# Side-chain substitutions in a nanobody against a four-helix bundle

Our target is a four-helix bundle protein from Katanobacteria.

Target sequence: MLSRQDQLVERLTKFALDCANLLKSLSLTEQNKIYGKQLVRSSSSIGANYVEATVASSKKEFANCVNIARREAKESLYWLNLLRKVSNSTDFIDLVDESEQILRILSAMVKTSKLE

Starting nanobody, numbered sequentially rather than by an antibody scheme: QVQLQESGGGSVQAGGSLTLSCAASGYTLEDRVIGWFRQAPGKENEGVAAIIIFVDRTTYADSVKGRFTISRDNAKDTVYLRMNSLKPEDTAIYYCASFSIRSRDLDEWEYWGQGTQVTVSS

Backbone model:
């Protein structure tokens, strides 16, 4: 059975792959290419930075790495909302919801890492 | 309506142990972050420990690390703070607090218990 830490890594990985797969279904407009490239980078960076946090050697290092992941999650939400609007597609609703949940999870981790 | 109730406070000699409980009602712990705070007489409220339930992640203030352990019992919607090797400096009113990851404002602790007194004699 995977730890909750490993479960979160899998969840972040799935999110990045789902973003990439949804982008394959979009028409090749200039907007979709530009915004999609940004989303691929930011969505994959969430998990990468969280993985770095899992091997942090200090509370401060952990908090820094998670905060970077949080910012990438916030950026991913921004690109997803742009892609949803320019594509006028309901296919983005689940990914927007997941990005918001990921953002809230990572924000809670940053908040609790700042204890005393 | 969420309510938090602390219990398990009391008096103990230095070096002793106590376990505090924080029972939640109103909804389940699953989406919640639970924190323990304390306020000594004449001092500011300070964070002691926290648990992020949905990822099972605990964090401790440096002043209690290695002595205090936060844990949970999801079946009872209860979070515990086991306090070992207690010092007179740990004397304070201890509060549990929570927020939901679904809250609009993650910068604030939404709900607070009434507090339970811990007194550590030298």
């Amino acid at each position: 059975m995977l730890s909750r830490q490993d479960q979160l890594v899998e969840r972040l990985t799935k999110f990045a792959l789902d973003c990439a797969n949804l982008l394959k279904s979009l028409s090749l407009t200039e907007q979709n290419k530009i915004y999609g490239k940004q989303l691929v980078r930011s969505s994959s960076s969430i998990g990468a930075n969280y993985v770095e946090a899992t091997v942090a050697s200090s509370k401060k290092e952990f908090a820094n790495c998670v905060n970077i992941a949080r910012r990438e999650a916030k950026e991913s939400l921004y690109w997803l909302n742009l892609l949803r609007k320019v594509s006028n597609s309901t296919d983005f609703i689940d990914l927007v919801d997941e990005s918001e949940q990921i953002l809230r999870i990572l924000s809670a981790m940053v908040k609790t890492s700042k204890l005393e | 309506q969420v309510q938090l109730q602390e219990s398990g406070g009391g008096s103990v000699q230095a070096g002793g142990s106590l376990t505090l409980s924080c029972a939640a009602s109103g909804y389940t712990l699953e989406d919640r972050v639970i924190g323990w705070f304390r306020q000594a007489p004449g001092k500011e409220n300070e964070g002691v420990a926290a648990i992020i339930i949905f990822v099972d992640r605990t964090t401790y203030a440096d002043s209690v690390k290695g002595r205090f352990t936060i844990s949970r019992d999801n079946a009872k919607d209860t979070v515990y703070l086991r306090m070992n090797s207690l010092k007179p400096e740990d004397t304070a009113i201890y509060y549990c607090a929570s927020f939901s990851i679904r809250s609009r404002d993650l910068d604030e602790w939404e709900y607070w218990g009434q507090g339970t007194q811990v007194t550590v004699s030298s």

Every structure and every outcome here comes from computational prediction, and none has been measured.

## Arg102Gly

So, Arg102Gly versus the starting design: the mutant is predicted to bind more weakly. The binder's Arg102, in CDR3, makes a backbone hydrogen bond to the target's Arg104. With glycine there, the complex cannot be modelled reliably. Glycine keeps its backbone atoms, so perhaps the trouble is a more flexible loop. The starting design remains the current lead.

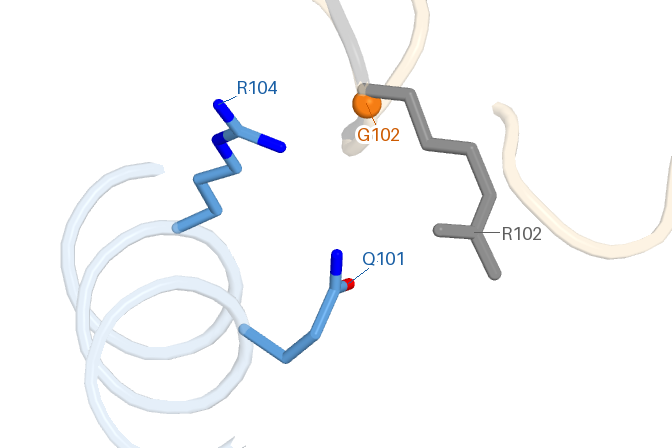
Arg102Gly near the target's Gln101 and Arg104, with the old side chain gray, the new one orange and target residues blue. Throughout, dashed lines are the polar contacts of just the one model drawn; the text counts only contacts that most of the models share.

## Ile52Thr, Thr59Ser and Ile101Glu

Against the current lead, Ile52Thr, Thr59Ser and Ile101Glu are predicted to leave us with a poorer binder. In CDR2, Ile52 rests on the target's Met109 and Thr112, and Thr59 on its Thr112 and Leu115. In CDR3, Ile101 makes a backbone hydrogen bond to the target's Arg104. The mutant has no dependable pose. All three substitutions reduce hydrophobic character, which may matter, but we cannot single one out.

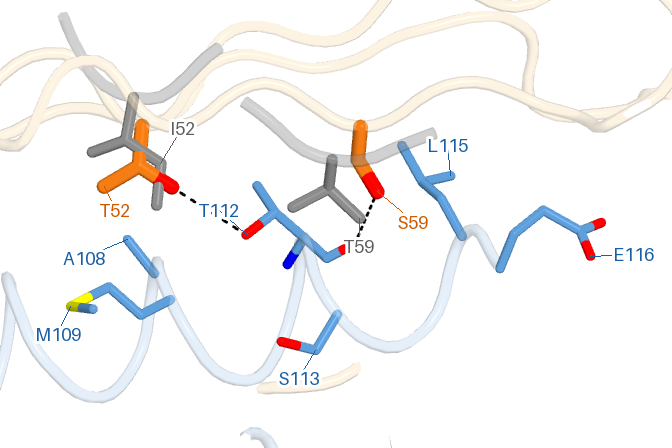
Thr59Ser and Ile52Thr beside the target's Met109, Thr112 and Leu115.

## Ala50Val, Asp56Thr and Ile101Leu

Next we flag Ala50Val, Asp56Thr and Ile101Leu: probably looser than the current lead, by prediction. In CDR2, Ala50 sits against the target's Thr112 and Leu115, and Asp56 against its Arg4. Valine might crowd the first site, threonine removes a complementary charge from the second, and leucine changes the branching where the binder meets the target's Arg104. With no trustworthy pose, these remain possibilities.

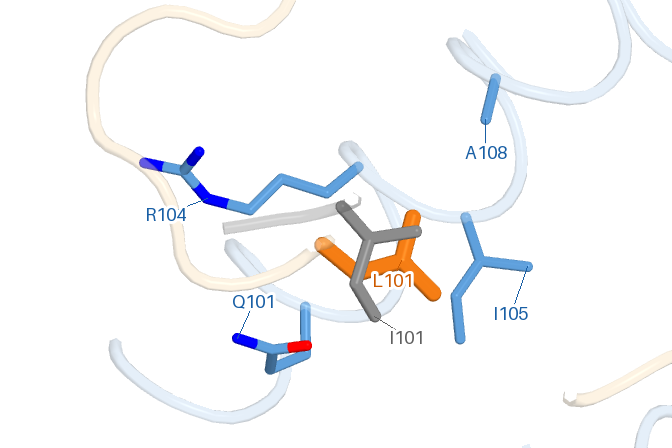
Ile101Leu among the target's Gln101, Arg104, Ile105 and Ala108.

## Val55Ile, Arg57Ser and Arg102Gln

Together, Val55Ile, Arg57Ser and Arg102Gln greatly improve predicted binding. In CDR2, Ile55 keeps valine's contact with the target's Met109. Arg57 lay against the target's Phe62, whereas serine finds no lasting partner. Gln102 hydrogen-bonds to the target's Gln101, where arginine had a backbone bond to Arg104. The binder's framework Phe37 also gains contact with the target's Leu115.

Notice that two positive charges have left a binder that faces the target's Arg4, Arg104 and Lys111. Less repulsion is a plausible explanation, though the credit belongs to the set. We carry all three forward as the current lead.

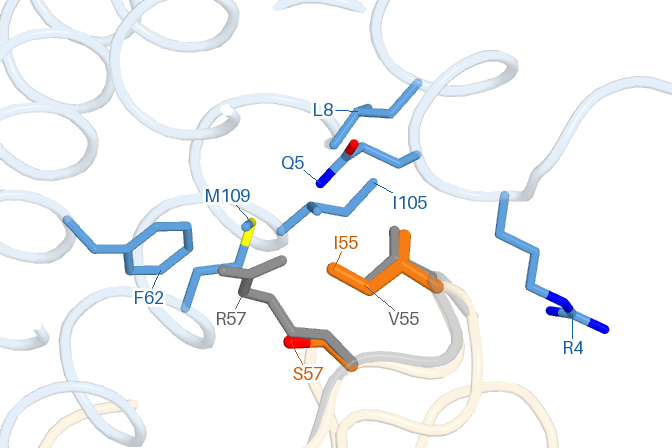
Val55Ile and Arg57Ser near the target's Arg4, Phe62, Ile105 and Met109.

## Phe99Gln

Under Phe99Gln, interaction with the target is expected to be strongly disfavoured. The binder's Phe99, in CDR3, lays its ring against the target's Ala108 and Lys111. With glutamine, no convincing complex emerges. An alanine methyl and the hydrocarbon stem of a lysine offer a nonpolar surface, which a flexible amide probably covers poorly.

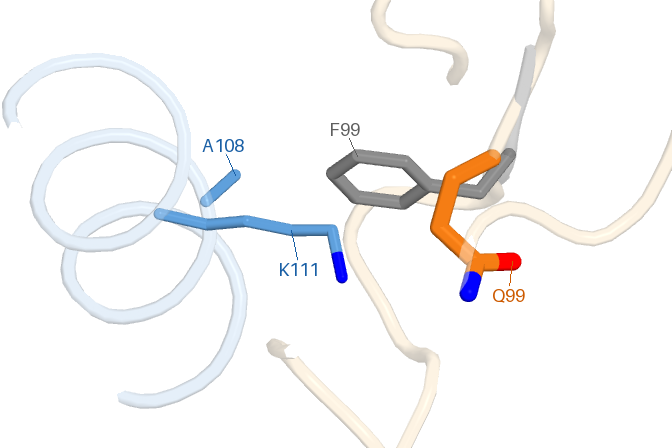
Phe99Gln, laid onto the earlier design's pose, beside the target's Ala108 and Lys111.

## Thr59Ile, Phe99Gln and Leu106His

Were the current lead to take on Thr59Ile, Phe99Gln and Leu106His, the predicted result would be a large loss of binding. Thr59 only grazes the target's Thr112, Ser113 and Leu115. Leu106, in CDR3, touches the target's Ser107 and makes a backbone hydrogen bond to its Lys111. Again the pose is unresolved. Phe99Gln does this much on its own, so we learn only that the other two do not rescue it.

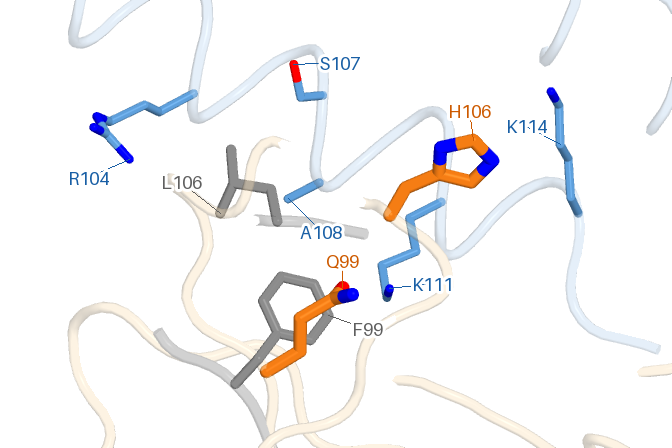
Leu106His and Phe99Gln, laid onto the earlier design's pose, near the target's Ser107, Ala108 and Lys111.

## Phe99Glu

So, Phe99Glu versus the current lead: the mutant is predicted to bind more weakly. Glutamate still lies along the target's Lys111 but gives up Ala108. The binder's Leu106 loses its backbone bond to that lysine, while Thr59 gains contact with the target's Leu115. The negative charge may explain why the loss is milder than with glutamine, but it apparently cannot replace the ring.

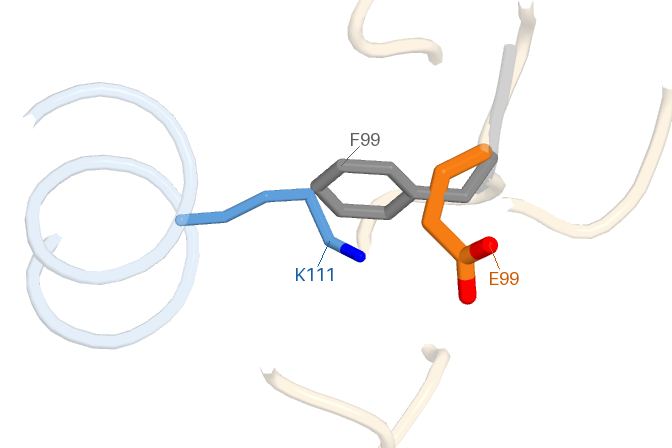
Phe99Glu beside the target's Lys111, with the old binder laid onto the new pose.

## Phe54Pro, Ile55Val and Leu106Ile

Phe54Pro, Ile55Val and Leu106Ile are predicted to give us a far better binder than the current lead. In CDR2, Phe54 touched the target's Ile105, and proline has no consistent contact. Position 55, back to valine, shifts from the target's Met109 to that Ile105. In CDR3, Ile106 keeps the contact with the target's Ser107 and the backbone bond to Lys111, and now nestles against the lysine too.

Proline may stiffen its loop, and isoleucine may fit the lysine better, but neither is tested alone. This mutant becomes the current lead.

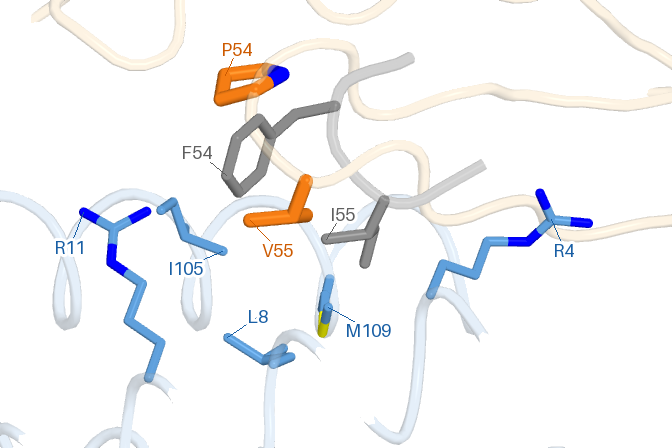
Ile55Val and Phe54Pro near the target's Leu8, Ile105 and Met109.

## Ser57Leu

Now we flag Ser57Leu: probably tighter than the current lead, according to the prediction. Serine only brushes the target's Arg4 and Met109. Leucine reaches both and adds the target's Gln5. It seems to fill spare room with hydrocarbon, without bringing a positive charge near the arginine. Here the gain belongs to one substitution, and it joins the current lead.

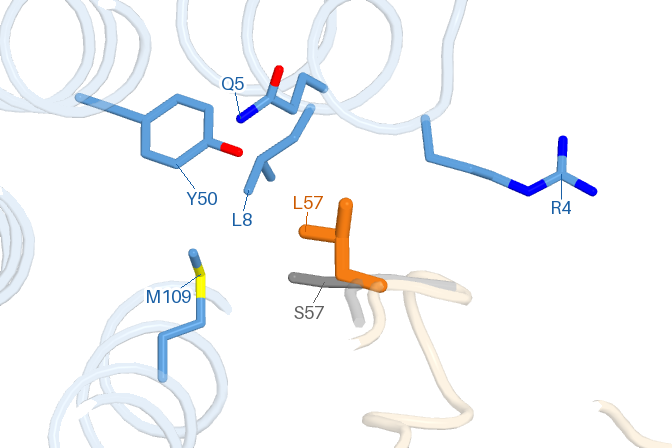
Ser57Leu among the target's Arg4, Gln5, Leu8 and Met109.

## Trp109Asp

Trp109Asp sharply weakens predicted binding. The binder's Trp109, in CDR3, rests against the target's Lys111. You might expect aspartate to suit a lysine, yet the mutant yields no reliable pose. The broad ring probably shelters the lysine's stem, and it may also support the binder's own loop.

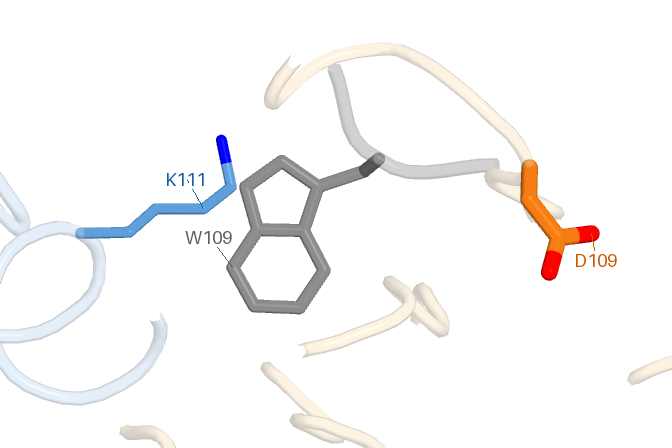
Trp109Asp, laid onto the earlier design's pose, beside the target's Lys111.

## Leu57Tyr, Asp107Glu and Trp109Tyr

With Leu57Tyr, Asp107Glu and Trp109Tyr, interaction with the target is expected to be disfavoured. Tyr57 keeps the target's Met109 but trades Arg4 and Gln5 for Phe62. In CDR3, Glu107 preserves aspartate's backbone bond to the target's Lys111, and Tyr109 still leans on that lysine. The binder's Phe37 moves from the target's Leu115 to Glu116, while Thr59 picks up Leu115. The larger side chain at 57 may shift the fit, but the other two substitutions could contribute.

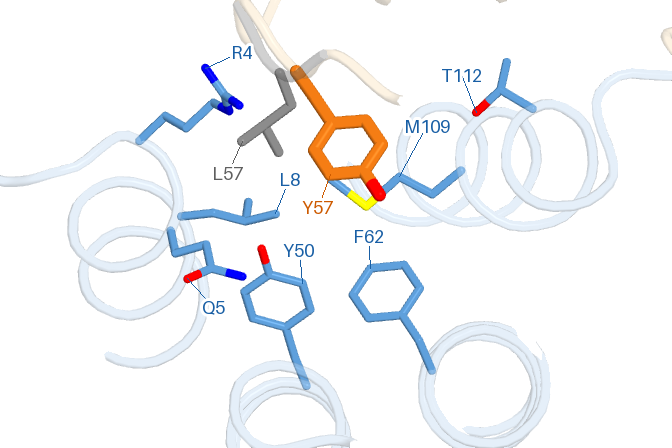
Leu57Tyr among the target's Arg4, Gln5, Phe62 and Met109.

## Phe99Asp

If the current lead took on Phe99Asp, we would expect a large loss of binding. Aspartate touches the target's Lys111 and forms a salt bridge with it, but leaves Ala108. The binder's Ile101 and Gln102 lose their backbone bonds to the target's Arg104, and Gln102 also loses its bond to the target's Gln101. Some packing appears elsewhere, including Ile101 against the target's Ala108. A salt bridge seems poor compensation for losing the ring and unsettling the loop.

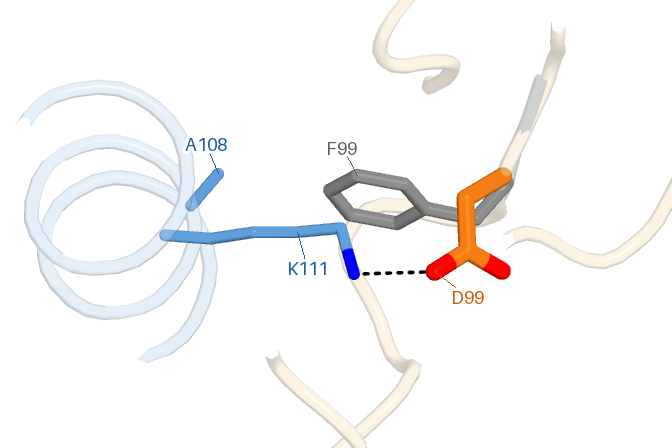
Phe99Asp beside the target's Ala108 and Lys111.

## Ile52Ala, Thr59Leu and Ile101Glu

So, Ile52Ala, Thr59Leu and Ile101Glu versus the current lead: predicted binding is far weaker. Ile52 now spans the target's Ala108, Met109 and Thr112, a patch alanine would struggle to cover. Thr59 makes only glancing contact, while Ile101 both lies against the target's Arg104 and bonds to it through the backbone. No dependable pose is found. As before, positions 52, 59 and 101 change together, so we cannot divide the blame.

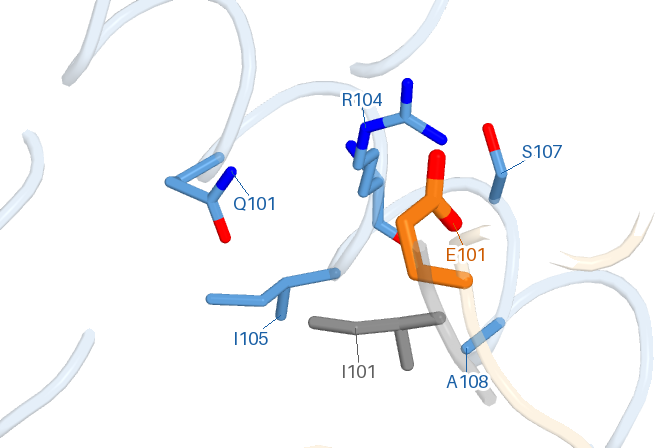
Ile101Glu, laid onto the earlier design's pose, near the target's Arg104, Ile105 and Ala108.

## Phe99His

Against the current lead, Phe99His is predicted to leave a much poorer binder. Histidine holds on to neither the target's Ala108 nor its Lys111. The binder's Ile101 also loses its backbone bond to the target's Arg104, and Ile106 its contact with Ser107. So a ring alone is not enough, and phenylalanine's size and nonpolar character probably matter.

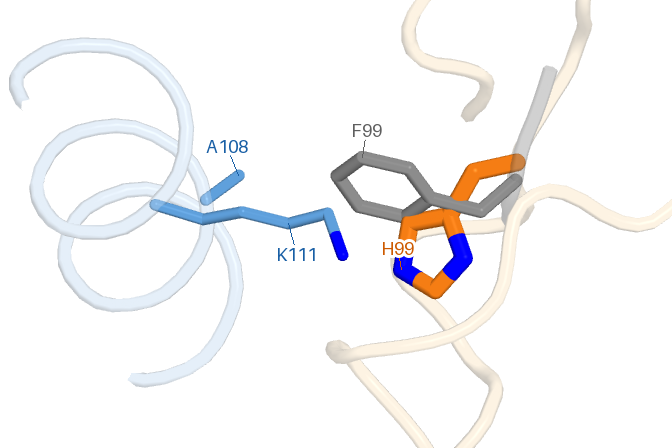
Phe99His beside the target's Ala108 and Lys111.

## Thr59Ile, Phe99Tyr and Ile106Tyr

We flag Thr59Ile, Phe99Tyr and Ile106Tyr: probably far looser than the current lead, by prediction. Ile59 makes firmer contact with the target's Thr112, but Ile52 loses it. Tyr99 keeps the target's Lys111 and misses Ala108. Tyr106 stays by the target's Ser107 and reaches Arg104, giving up both packing and backbone bonding with Lys111. The binder's Gln102 loses its bonds to that arginine. The combined bulk may be displacing the loops.

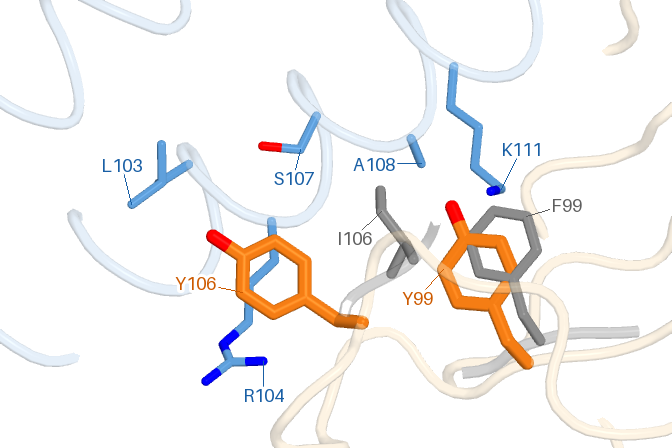
Ile106Tyr and Phe99Tyr near the target's Arg104, Ser107, Ala108 and Lys111.

## Val55Phe, Ile101Val and Glu108Gln

Val55Phe, Ile101Val and Glu108Gln greatly weaken binding in the model. Phenylalanine could crowd the target's Ile105, and valine offers less surface to its Arg104. Glu108, in CDR3, only skims the target's Lys111, but glutamine removes a favourable charge. The pose is too uncertain to tell us which matters.

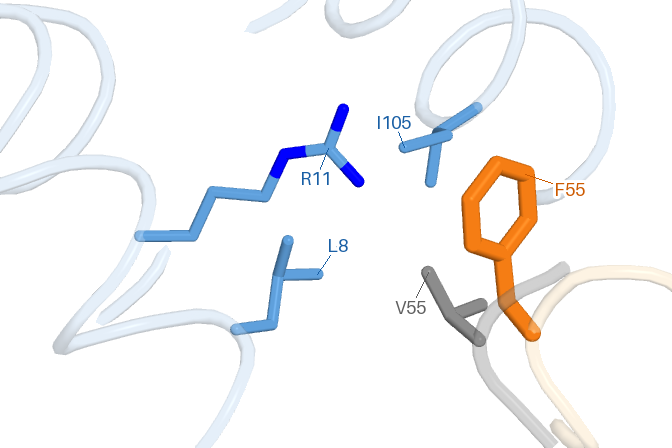
Val55Phe beside the target's Leu8, Arg11 and Ile105.

## Ile52Leu, Asp56Glu and Ser103Glu

Under Ile52Leu, Asp56Glu and Ser103Glu, the interaction is predicted to be strongly disfavoured. Leu52 keeps the target's Ala108 and Met109 but loses Thr112. Glu56 retains aspartate's contact and salt bridge with the target's Arg4. In CDR3, Ser103 had a backbone bond to the target's Arg104, which glutamate hardly reaches. New contacts from Thr59 to the target's Leu115 and from Ile101 to its Ala108 do not compensate. The visible losses are at 52 and 103, though neither is isolated.

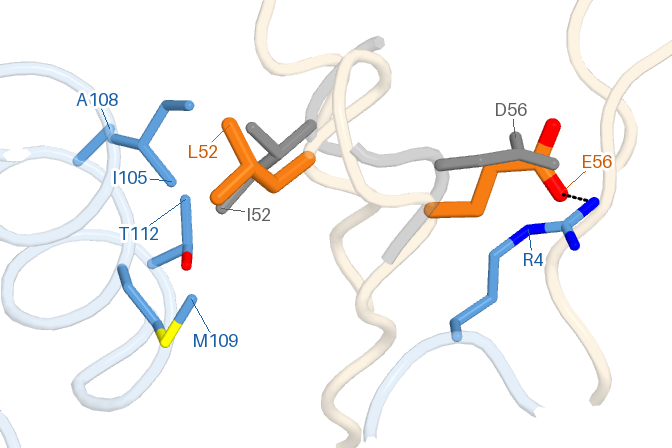
Ile52Leu and Asp56Glu near the target's Arg4, Ala108, Met109 and Thr112.

## Leu57Ser, Phe99Leu and Gln102Arg

Were the current lead to adopt Leu57Ser, Phe99Leu and Gln102Arg, the computed result would be a large loss of binding. Ser57 keeps only a faint touch on the target's Met109, undoing an earlier gain. Leu99 contacts the target's Lys111 but not Ala108. Arg102 swaps glutamine's hydrogen bonds to the target's Gln101 and Arg104 for a positive charge close to that arginine. The binder's Ile52 also loses the target's Thr112, and Ile101 its backbone bond to Arg104. All three substitutions plausibly contribute.

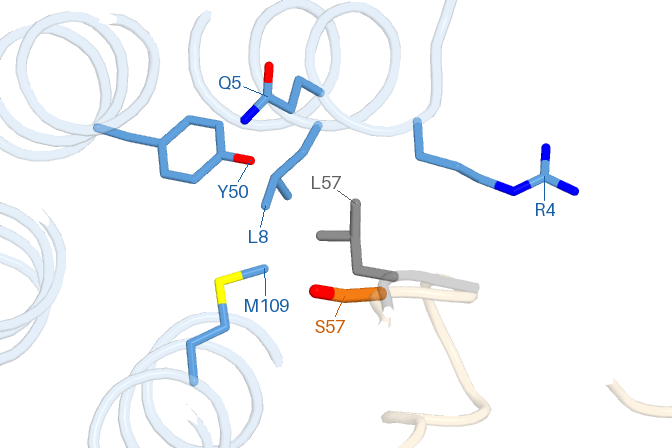
Leu57Ser among the target's Arg4, Gln5, Leu8 and Met109.

## Gln102Trp

So, Gln102Trp versus the current lead: they are predicted to bind about the same. Tryptophan gives up glutamine's side-chain hydrogen bonds, keeps the backbone bond to the target's Arg104, and spreads over its Glu100, Gln101 and Arg104. The binder's Pro54 gains contact with the target's Ile105, and Glu108 a backbone bond to Lys111. The gains seem to balance the losses, and we keep glutamine.

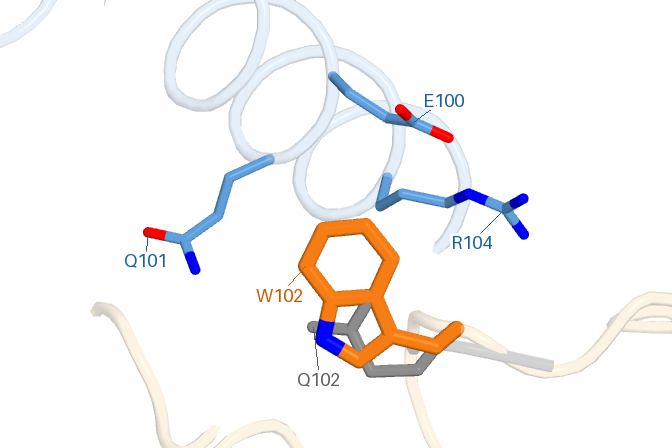
Gln102Trp beside the target's Glu100, Gln101 and Arg104.

## What this target wants from a binder

Our best design is the lead established by Ser57Leu. It differs from the start by Phe54Pro, Arg57Leu, Arg102Gln and Leu106Ile. Its interface is modelled with confidence, and its predicted binding is far better than the starting design's.

Final sequence: QVQLQESGGGSVQAGGSLTLSCAASGYTLEDRVIGWFRQAPGKENEGVAAIIIPVDLTTYADSVKGRFTISRDNAKDTVYLRMNSLKPEDTAIYYCASFSIQSRDIDEWEYWGQGTQVTVSS

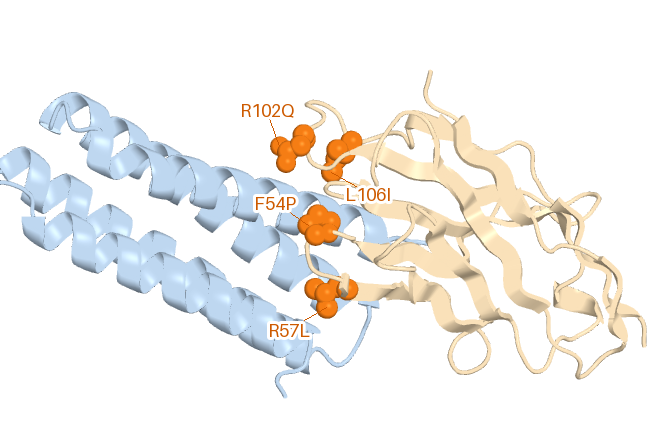
The final complex, with the target pale blue, the binder pale orange and side chains that differ from the start shown as orange spheres.

In CDR3, the predictions favour nonpolar side chains around the target's Ala108 and Lys111. The clearest case is Phe99: every replacement fares worse, and none is seen to keep contact with Ala108. Trp109 and Ile106 also flank the lysine, while the binder's 106 and 107 make backbone bonds to it. Positions 101 to 103 make backbone bonds to the target's Arg104, with isoleucine retained at 101. At 102, glutamine and tryptophan both serve, whereas glycine and probably arginine are less suitable.

In CDR2, they favour aliphatic side chains of well-matched size, with the firmest evidence for Leu57 against the target's Arg4, Gln5 and Met109. Support for the rest comes from combined substitutions: Ala50 and Ile52 around the target's Thr112, Val55 at Ile105 with Pro54 next door, and an acid at 56 for Arg4. The framework adds contacts from Phe37, Gly47 and Tyr60 to the target's Leu115, Glu116 and Lys59, respectively.

Finally, the predictions argue against added positive charge near the target's arginines, and against trading an aromatic ring for an acid just because a lysine is close. This basic surface appears to want close nonpolar contact and intact backbone hydrogen bonds more than extra charge pairs.